# A minibinder against a DUF4258 protein

A tryptophan on a helix marked the site studied here, on a DUF4258 domain-containing protein from a Deltaproteobacteria bacterium. Beside it lay a strand with an open edge, with a second helix beyond. The binder was a 70-residue miniprotein.

Target sequence: MATKLEDLLKLEGVVGCAAWRPMGRGKRPQIIDAKGEMMEHAVDMASAWCEFDLFTASQQCAIYERYTKHERFYPAEAIFIRGSEYSVIAVYSKKGDHMVSVFVANYARPNFWKLTEEMMEVDANQ

Starting binder: GKYNFKFAFIYIDDKKKNLKYSIFALLNFKVDDSEESKEKVNKVIYKIIDYIDKYKRPPSPEELEEIKKV

The two are predicted to dock like this:
């Protein structure tokens, strides 16, 4: 059974979370759902930043893969954005057809492996 | 099985009311199913975060390789 988006709020340091779809260049990401303490405009902005940076990182991965020809580097699997008070971490869900992001307080140090594994199990359309 | 994880790290200084810039660091980890491998990834990520918080720049390739040794 897929994890509910709001269950991520139970994880260490997570103060907000969102599920969203990338819509491509020049378009705003579609917010499917958002939970927790973050304001709507912060969720919108963070999702746009995550979409842009994930695209950029994936292109860098593709360039690296092309020139080395011996490693699978594409695509980027996670984006981490470090702000002054909180961080945003985003991954593509294995269970839903969407991205999942969390907002983590900077004083917290959750296990990134466990956090991203839980995020990948979220299906916001259930 | 063996996995490659790619993390991109972006720094945004939102408290000064000016975005200074995104700091991008691309990480390639081979991660197996062992708990030791998973813990190493977590330690490396936080060492990179500590570096960026302190110096406001990504580690150089040489510095990154040193961080990965822990």
């Amino acid at each position: 059974m897929a994890t509910k988006l709001e269950d991520l709020l139970k994880l260490e340091g997570v103060v907000g979370c969102a599920a969203w779809r990338p819509m491509g260049r020049g378009k705003r990401p579609q917010i499917i759902d958002a939970k927790g303490e973050m304001m709507e405009h912060a969720v919108d902005m963070a999702s746009a930043w995550c979409e842009f940076d994930l695209f950029t990182a994936s292109q860098q991965c593709a360039i690296y893969e092309r020139y080395t020809k011996h490693e699978r580097f594409y695509p980027a699997e996670a984006i981490f954005i470090r702000g002054s008070e909180y961080s945003v971490i985003a991954v593509y869900s294995k269970k839903g057809d969407h991205m999942v992001s969390v907002f983590v307080a900077n004083y917290a140090r959750p296990n990134f492996w466990k956090l991203t594994e839980e995020m990948m199990e979220v299906d916001a359309n259930q | 099985g063996k996995y490659n994880f790619k993390f991109a790290f972006i720094y945004i200084d939102d408290k000064k009311k000016n975005l200074k810039y995104s700091i991008f660091a691309l990480l390639n980890f081979k991660v197996d199913d062992s708990e030791e491998s998973k813990e190493k990834v977590n330690k490396v990520i936080y060492k990179i975060i500590d570096y960026i918080d302190k110096y406001k720049r990504p580690p150089s390739p040489e510095e990154l390789e040193e961080i990965k040794k822990v």

Nothing was measured: every structure and outcome described here was a computed prediction.

At the start, the binder's first strand paired with the target backbone from Glu77 to Arg82. Its second strand lay against target Ala57, Gln60 and Cys61, and its helix covered target Phe112 and Trp113. The binder's Asp50 and Asp53 formed salt bridges with target Arg109 and Arg82, respectively. Each variant was compared with the working design, the best one up to that point.

## Around target Trp113

In simulations of the complex, K38N+Y55N was predicted to bind more favorably than the starting design. On the binder's helix, Asn38 touched target Trp113 as the lysine had, while position 55 made no lasting contact before or after. Elsewhere, binder Tyr21 reached target Trp49, and binder Phe24 left target Ala57 and Gln60. Neither replacement could be credited alone, and both entered the working design.

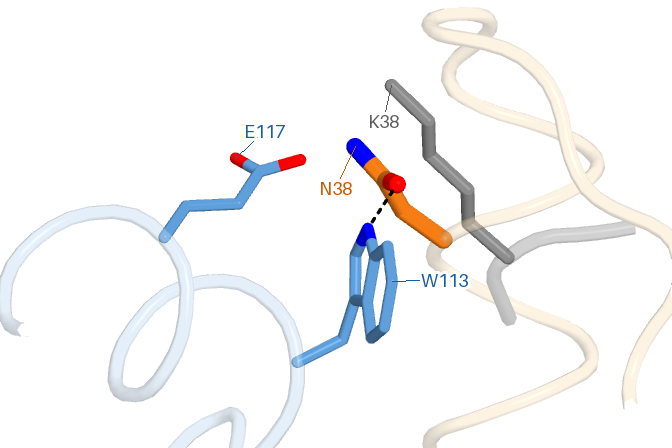
K38N near target Trp113 and Glu117, with the old side chain gray, the new one orange and target residues blue. These views use one predicted model apiece and draw its polar contacts as dashes; the text counts only contacts that most of the models share.

With N4L, the modeled complex seemed more loosely bound. Early in the binder's first strand, Asn4 had only grazed target Glu77, whereas leucine settled against target Phe73. Neighboring binder Phe5 lost target Glu77 and Met120, so the new hydrophobic contact may have come at its expense.

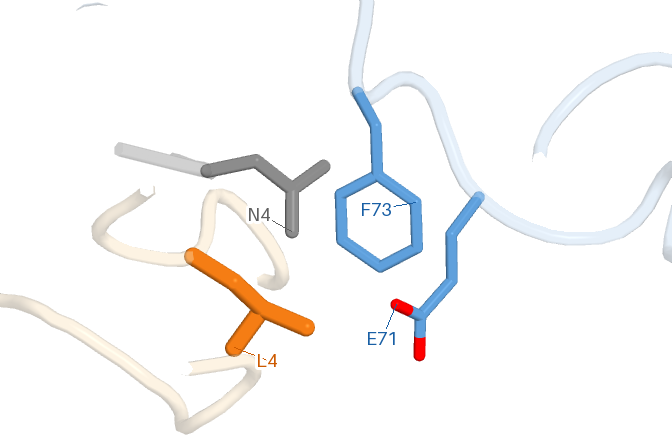
N4L with target Glu71 and Phe73.

On this prediction, F5Y+L26Y would make binding weaker. Binder Phe5 had rested among target Glu77, Ala78, Trp113 and Met120, and Leu26, on the second strand, against target Cys61. The variant could not be placed reliably, so neither tyrosine's effect could be traced.

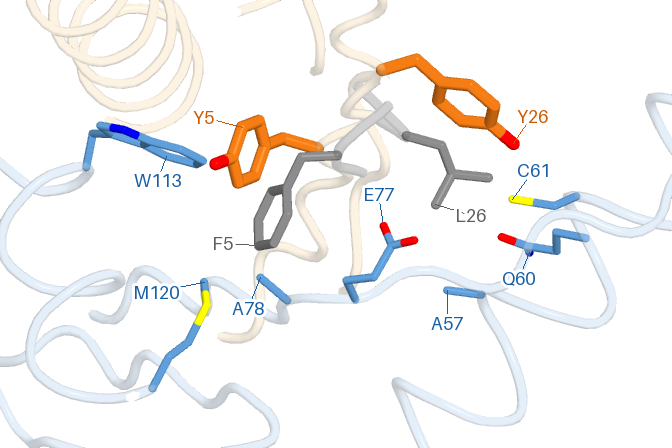
F5Y+L26Y laid onto the earlier design's pose, with target Cys61, Ala78, Trp113 and Met120.

## The paired strands

In the F5L+A8F+Y21S variant, the predicted interaction was weakened. Binder Leu5 kept only target Trp113 of its former partners, and Ser21 kept target Trp49 but lost Phe52. Binder Phe8 reached target Ala57, Cys61, Ala76 and Ile79, yet lost the backbone hydrogen bond that alanine had made with target Ala78. Extra side-chain contact thus coincided with poorer strand pairing.

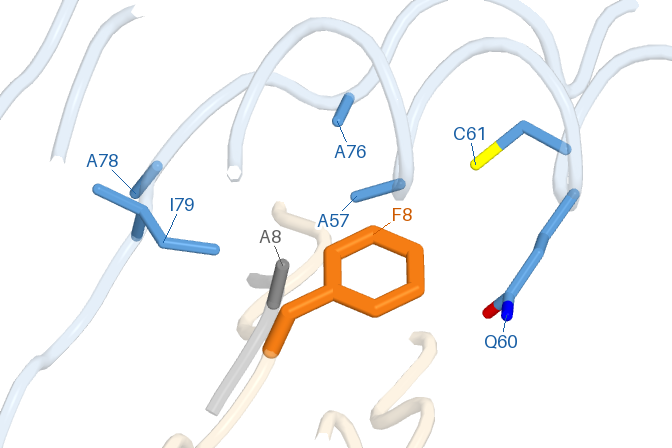
A8F among target Ala57, Cys61, Ala76, Ala78 and Ile79.

In the K6R variant, the binder's computed hold on the target was weaker. Binder Lys6 had touched target Tyr74 and paired through its backbone with target Glu77 and Ala78. Arginine preserved the positive charge, but the variant had no trustworthy placement, leaving the loss unexplained.

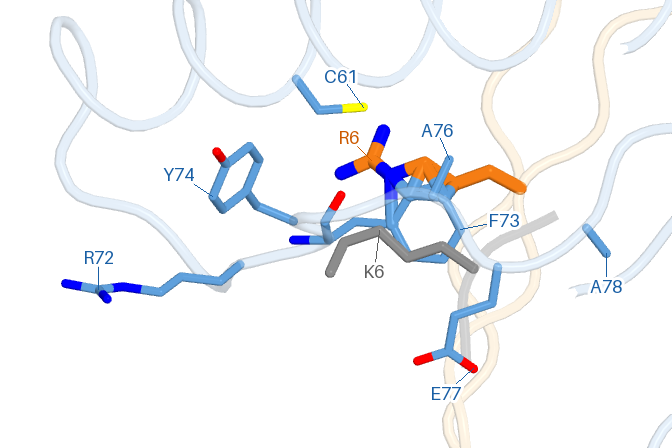
K6R near target Phe73, Tyr74, Glu77 and Ala78.

When F7Q was modeled, the complex was destabilized. Binder Phe7 had contacted target Ala78, Trp113 and Thr116, while glutamine merely brushed Ala78. The binder shifted, and its Phe5 lost contacts too. A polar amide probably suited this largely nonpolar surface poorly.

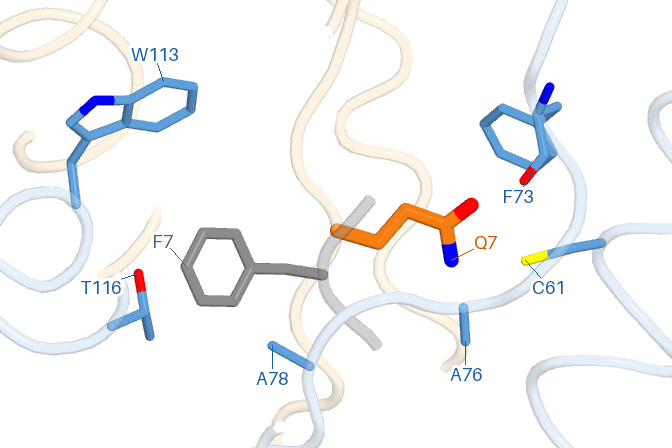
F7Q with target Ala78, Trp113 and Thr116.

The Y3R+K6R+F7L variant was predicted to bind more favorably than the working design. Where binder Tyr3 had skimmed target Trp113, arginine lay against it and formed a salt bridge with target Glu117. Binder Arg6 kept the backbone pairing and touched target Pro75 instead of Tyr74. Binder Leu7 stayed on target Ala78 and exchanged Trp113 and Thr116 for Ile79 and Phe112, a hydrophobic setting suited to leucine.

All three replacements were carried forward. K6R had fared worse alone, so either its effect depended on its neighbors or the other replacements outweighed it.

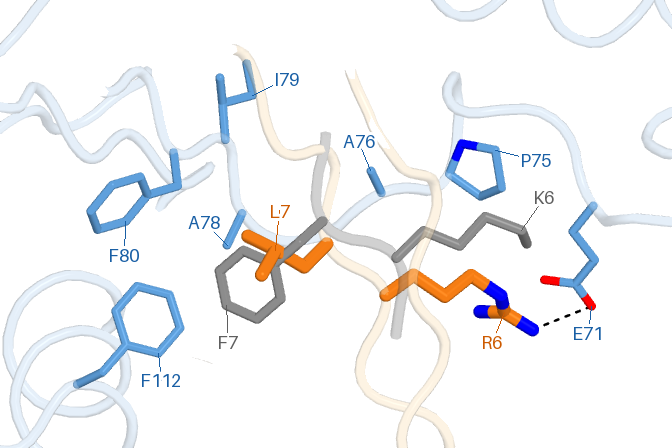
K6R+F7L with target Pro75, Ala78, Ile79 and Phe112.

## The surface around target Phe112

With F5N, the predicted complex seemed less tightly bound. Binder Phe5 now sat among target Ala78, Phe112, Trp113 and Thr116. Asparagine left them all and scarcely reached target Arg72, while binder Arg6 lost its backbone pairing. The ring therefore appeared to help hold the strand in place.

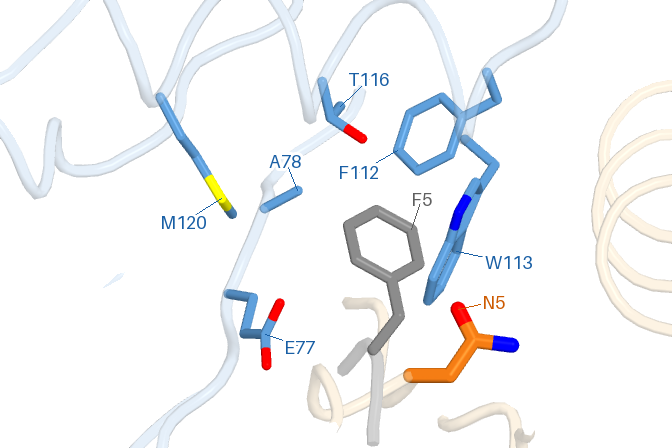
F5N with target Ala78, Phe112, Trp113 and Thr116.

F5L+D32A was predicted to make binding weaker. Binder Leu5 again retained only target Trp113. In a binder loop, Ala32 lost the aspartate's marginal contact with that tryptophan. The reduced coverage at position 5 was the likelier cause, although this pair did not isolate it.

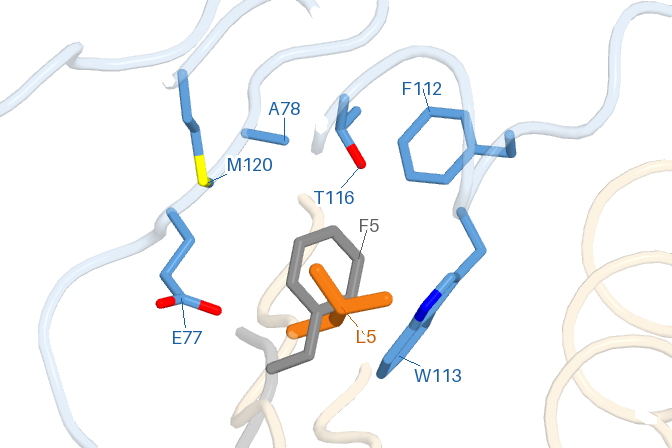
F5L with target Ala78, Phe112, Trp113 and Thr116.

In the L7W+D14A+F24L variant, the modeled interaction was weakened. Binder Trp7 gained target Phe80 and Thr116 but gave up Ile79, and binder Phe5 lost target Ala78 and Phe112, perhaps crowded by the larger ring. Binder Ala14 dropped the aspartate's hydrogen bonds to target Ser84. Binder Leu24 touched target Ala57, where phenylalanine had made no steady contact.

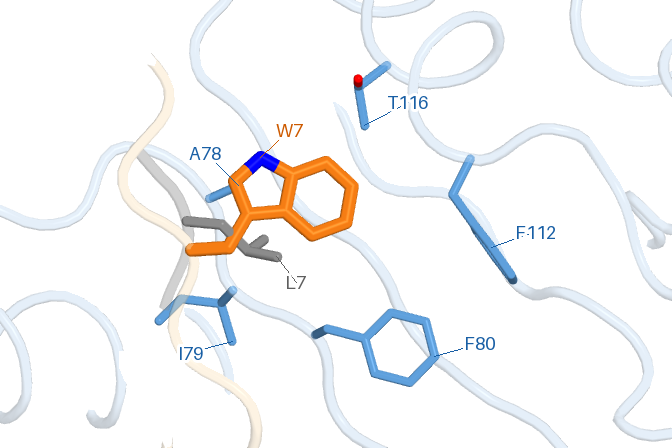
L7W among target Ala78, Ile79, Phe80, Phe112 and Thr116.

With F5I, the binder's predicted grip was weaker. Isoleucine kept target Phe112 but lost Ala78, Trp113 and Thr116. As a lone replacement, it suggested that hydrophobicity was not enough at binder position 5, where a broad, flat ring could span several target residues.

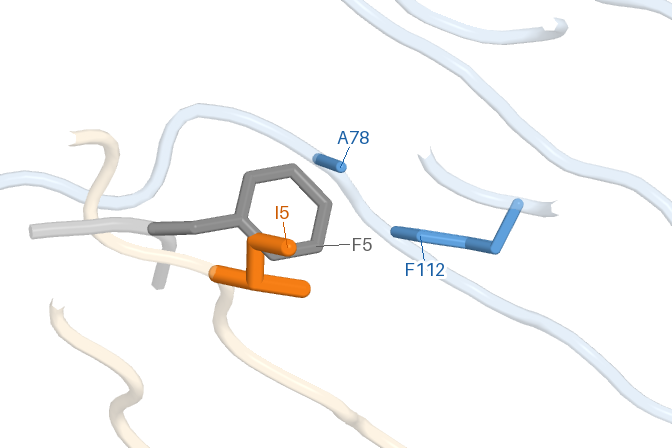
F5I with target Ala78 and Phe112, the old binder laid onto the new pose.

Modeling V41A destabilized the complex. From the binder's helix, Val41 had touched both target Phe112 and Trp113, but alanine reached only the tryptophan. Binder Asn38 and Asn42 also lost their hydrogen bonds to target Asn111. Removing the valine's methyl groups probably loosened the helix's fit.

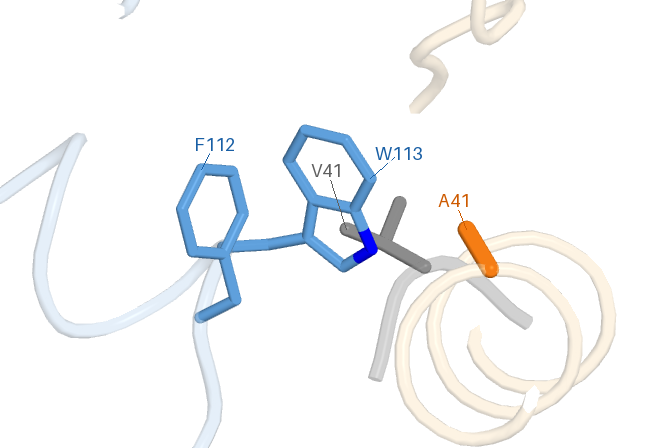
V41A beside target Phe112 and Trp113.

## The strand from target Ala78 to Ser84

In simulations, L7F+I10L+D53V was predicted to bind far less favorably than the working design. Binder Phe7 retained only target Phe112. Binder Leu10 traded target Asp53 for Trp49 and lost its backbone hydrogen bond to target Phe80. Binder Val53 still touched target Arg82 but could not replace the aspartate's salt bridge. Packing, strand pairing and charge pairing all suffered, so the blame could not be assigned to one replacement.

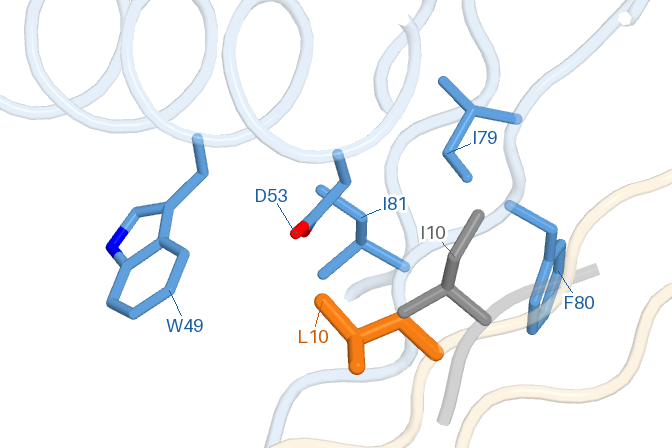
I10L with target Trp49, Asp53, Phe80 and Ile81.

With R6K+A8I, the modeled complex seemed about as tightly bound as before. Binder Lys6 contacted target Phe73 and the backbone of Tyr74 instead of Pro75. Binder Ile8 reached target Ala57, Ala76 and Ile79, and both positions kept their backbone pairing. The added contacts brought no clear net benefit, and the working design stayed unchanged.

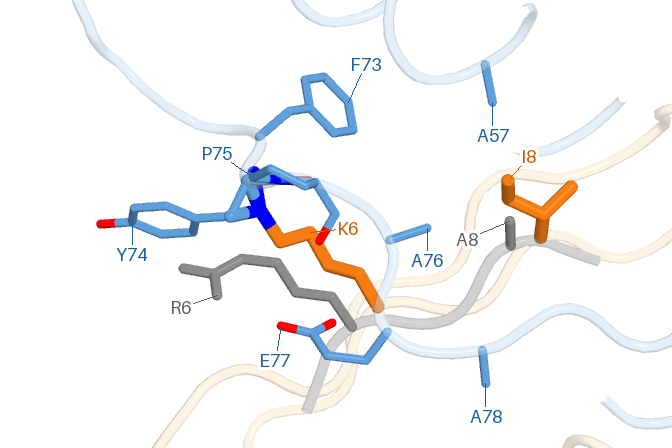
R6K+A8I with target Ala57, Phe73, Tyr74, Ala76 and Ile79.

On this prediction, D14N would make binding stronger. Binder Asp14 had hydrogen-bonded to target Ser84, yet asparagine made no lasting contact. Elsewhere, binder Arg6 gained contact with target Glu77 and binder Ile49 with target Arg82, while binder Arg3 came near the like charge of target Lys94. Removing a negative charge may have helped, but the contacts gave no clear explanation. The replacement was kept.

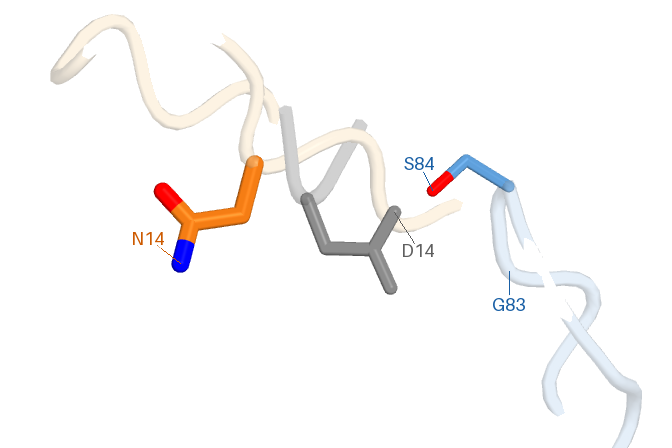
D14N near target Gly83 and Ser84.

## The rim of the interface

In the N38K variant, the computed interaction was strengthened. The binder's restored lysine stayed against target Trp113 but gave up the asparagine's hydrogen bond to target Asn111. Binder Asn42 gained a hydrogen bond to the backbone of target Trp113, and binder Arg3 moved clear of target Lys94, either of which may have helped. Lys38 joined the working design. This reversal suggested that the early gain had come from Y55N, or that position 38's preference depended on the rest of the binder.

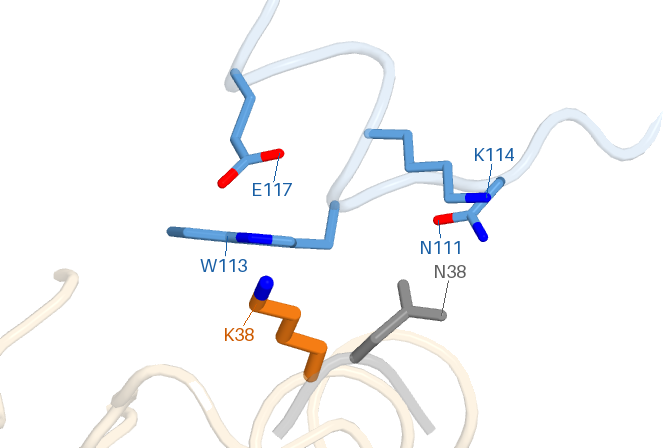
N38K with target Asn111, Trp113, Lys114 and Glu117.

In the R3Y variant, the binder's predicted hold was much weaker. Binder Arg3, by now paired with target Glu77, gave way to a tyrosine resting on target Trp113. A new salt bridge between binder Lys38 and target Glu117 did not compensate. This single replacement supported the value of a positive charge at position 3, within reach of the target's glutamates.

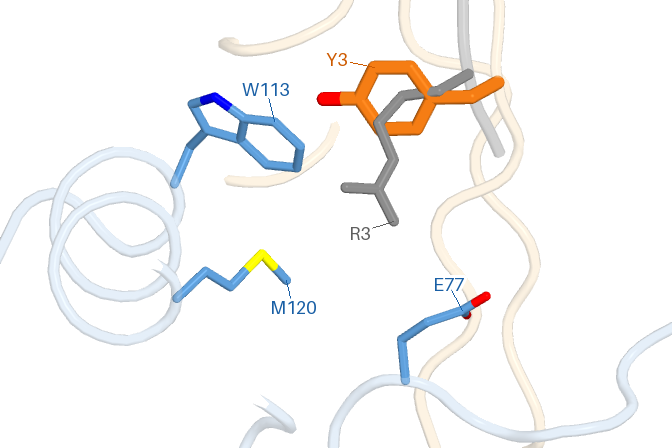
R3Y with target Glu77, Trp113 and Met120.

When Y11K was modeled, the complex was greatly destabilized. Both side chains at this position on the binder's first strand only grazed target Arg82. Elsewhere on that strand, binder Phe5 lost target Met120 and binder Leu7 lost target Phe80. Repulsion between lysine and arginine was plausible, but the direct contacts did not account for so large a change.

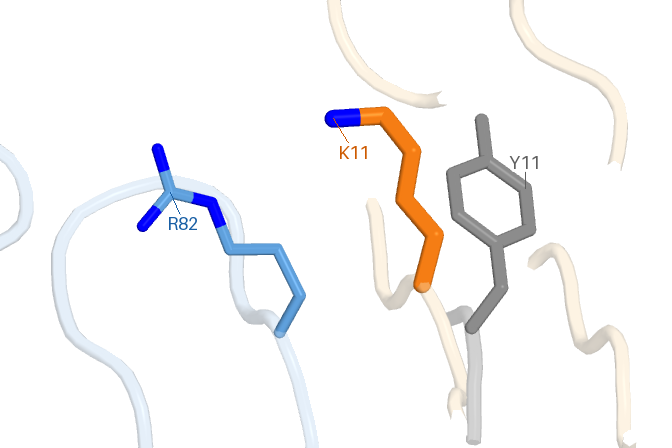
Y11K beside target Arg82.

The N4H+L26H+V41N variant was predicted to bind far less favorably than the working design. Binder His4 moved from the asparagine's faint contact with target Glu77 onto Tyr74. Binder His26 exchanged a nonpolar contact with target Ala57 for a hydrogen bond to target Asp53. Binder Asn41 touched target Trp113 instead of Phe112, echoing the loss seen with alanine, though its share of the outcome was unknown.

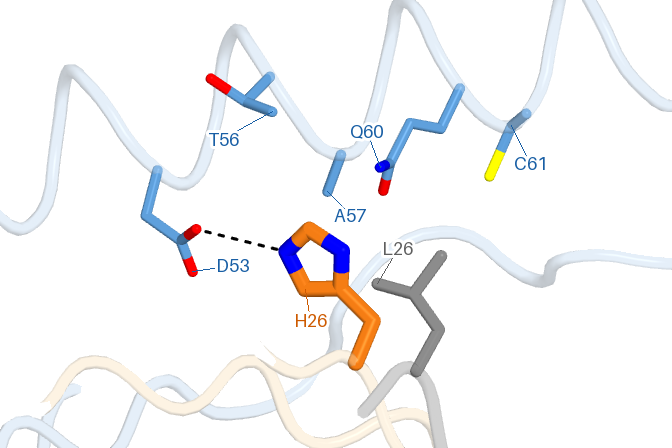
L26H with target Asp53, Thr56, Ala57, Gln60 and Cys61.

## What the target favored

The best design overall carried Y3R+K6R+F7L+D14N+Y55N. It was predicted to bind far better than the starting design, and its interface was modeled with confidence.

Final binder: GKRNFRLAFIYIDNKKKNLKYSIFALLNFKVDDSEESKEKVNKVIYKIIDYIDKNKRPPSPEELEEIKKV

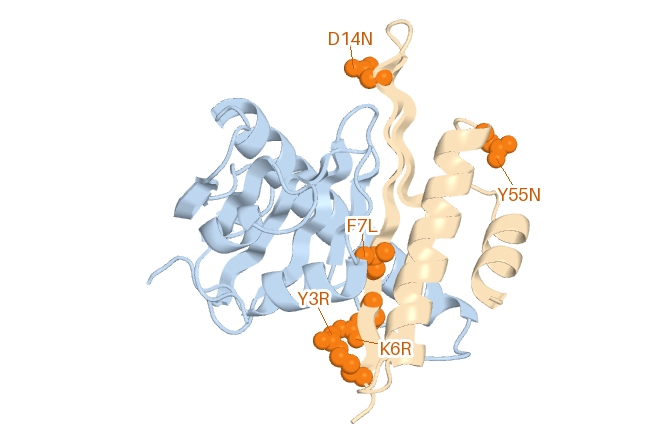
The whole final complex, with the target pale blue, the binder pale orange and side chains that differ from the start as orange spheres.

The predictions favored a binder strand whose positions 6, 8, 10 and 12 paired with the target backbone from Glu77 to Arg82. On that strand, they favored arginine at 3 near target Glu77, phenylalanine at 5 across target Phe112 and Trp113, and a hydrophobic residue at 7, where the best design had leucine. Neutral asparagine did better than aspartate at 14, while lysine at 6 with isoleucine at 8 was an even alternative.

On the binder's helix, valine was favored at 41 against target Phe112, and lysine at 38 beside target Trp113. Binder Asp50 and Asp53 remained paired with target Arg109 and Arg82, although neither was tested alone.

The predictions argued against smaller or polar side chains at binder positions 5 and 41, leucine at 4, glutamine at 7 and lysine at 11. New contacts did not rescue variants that disturbed the strand pairing or pulled binder Phe5 off its partners.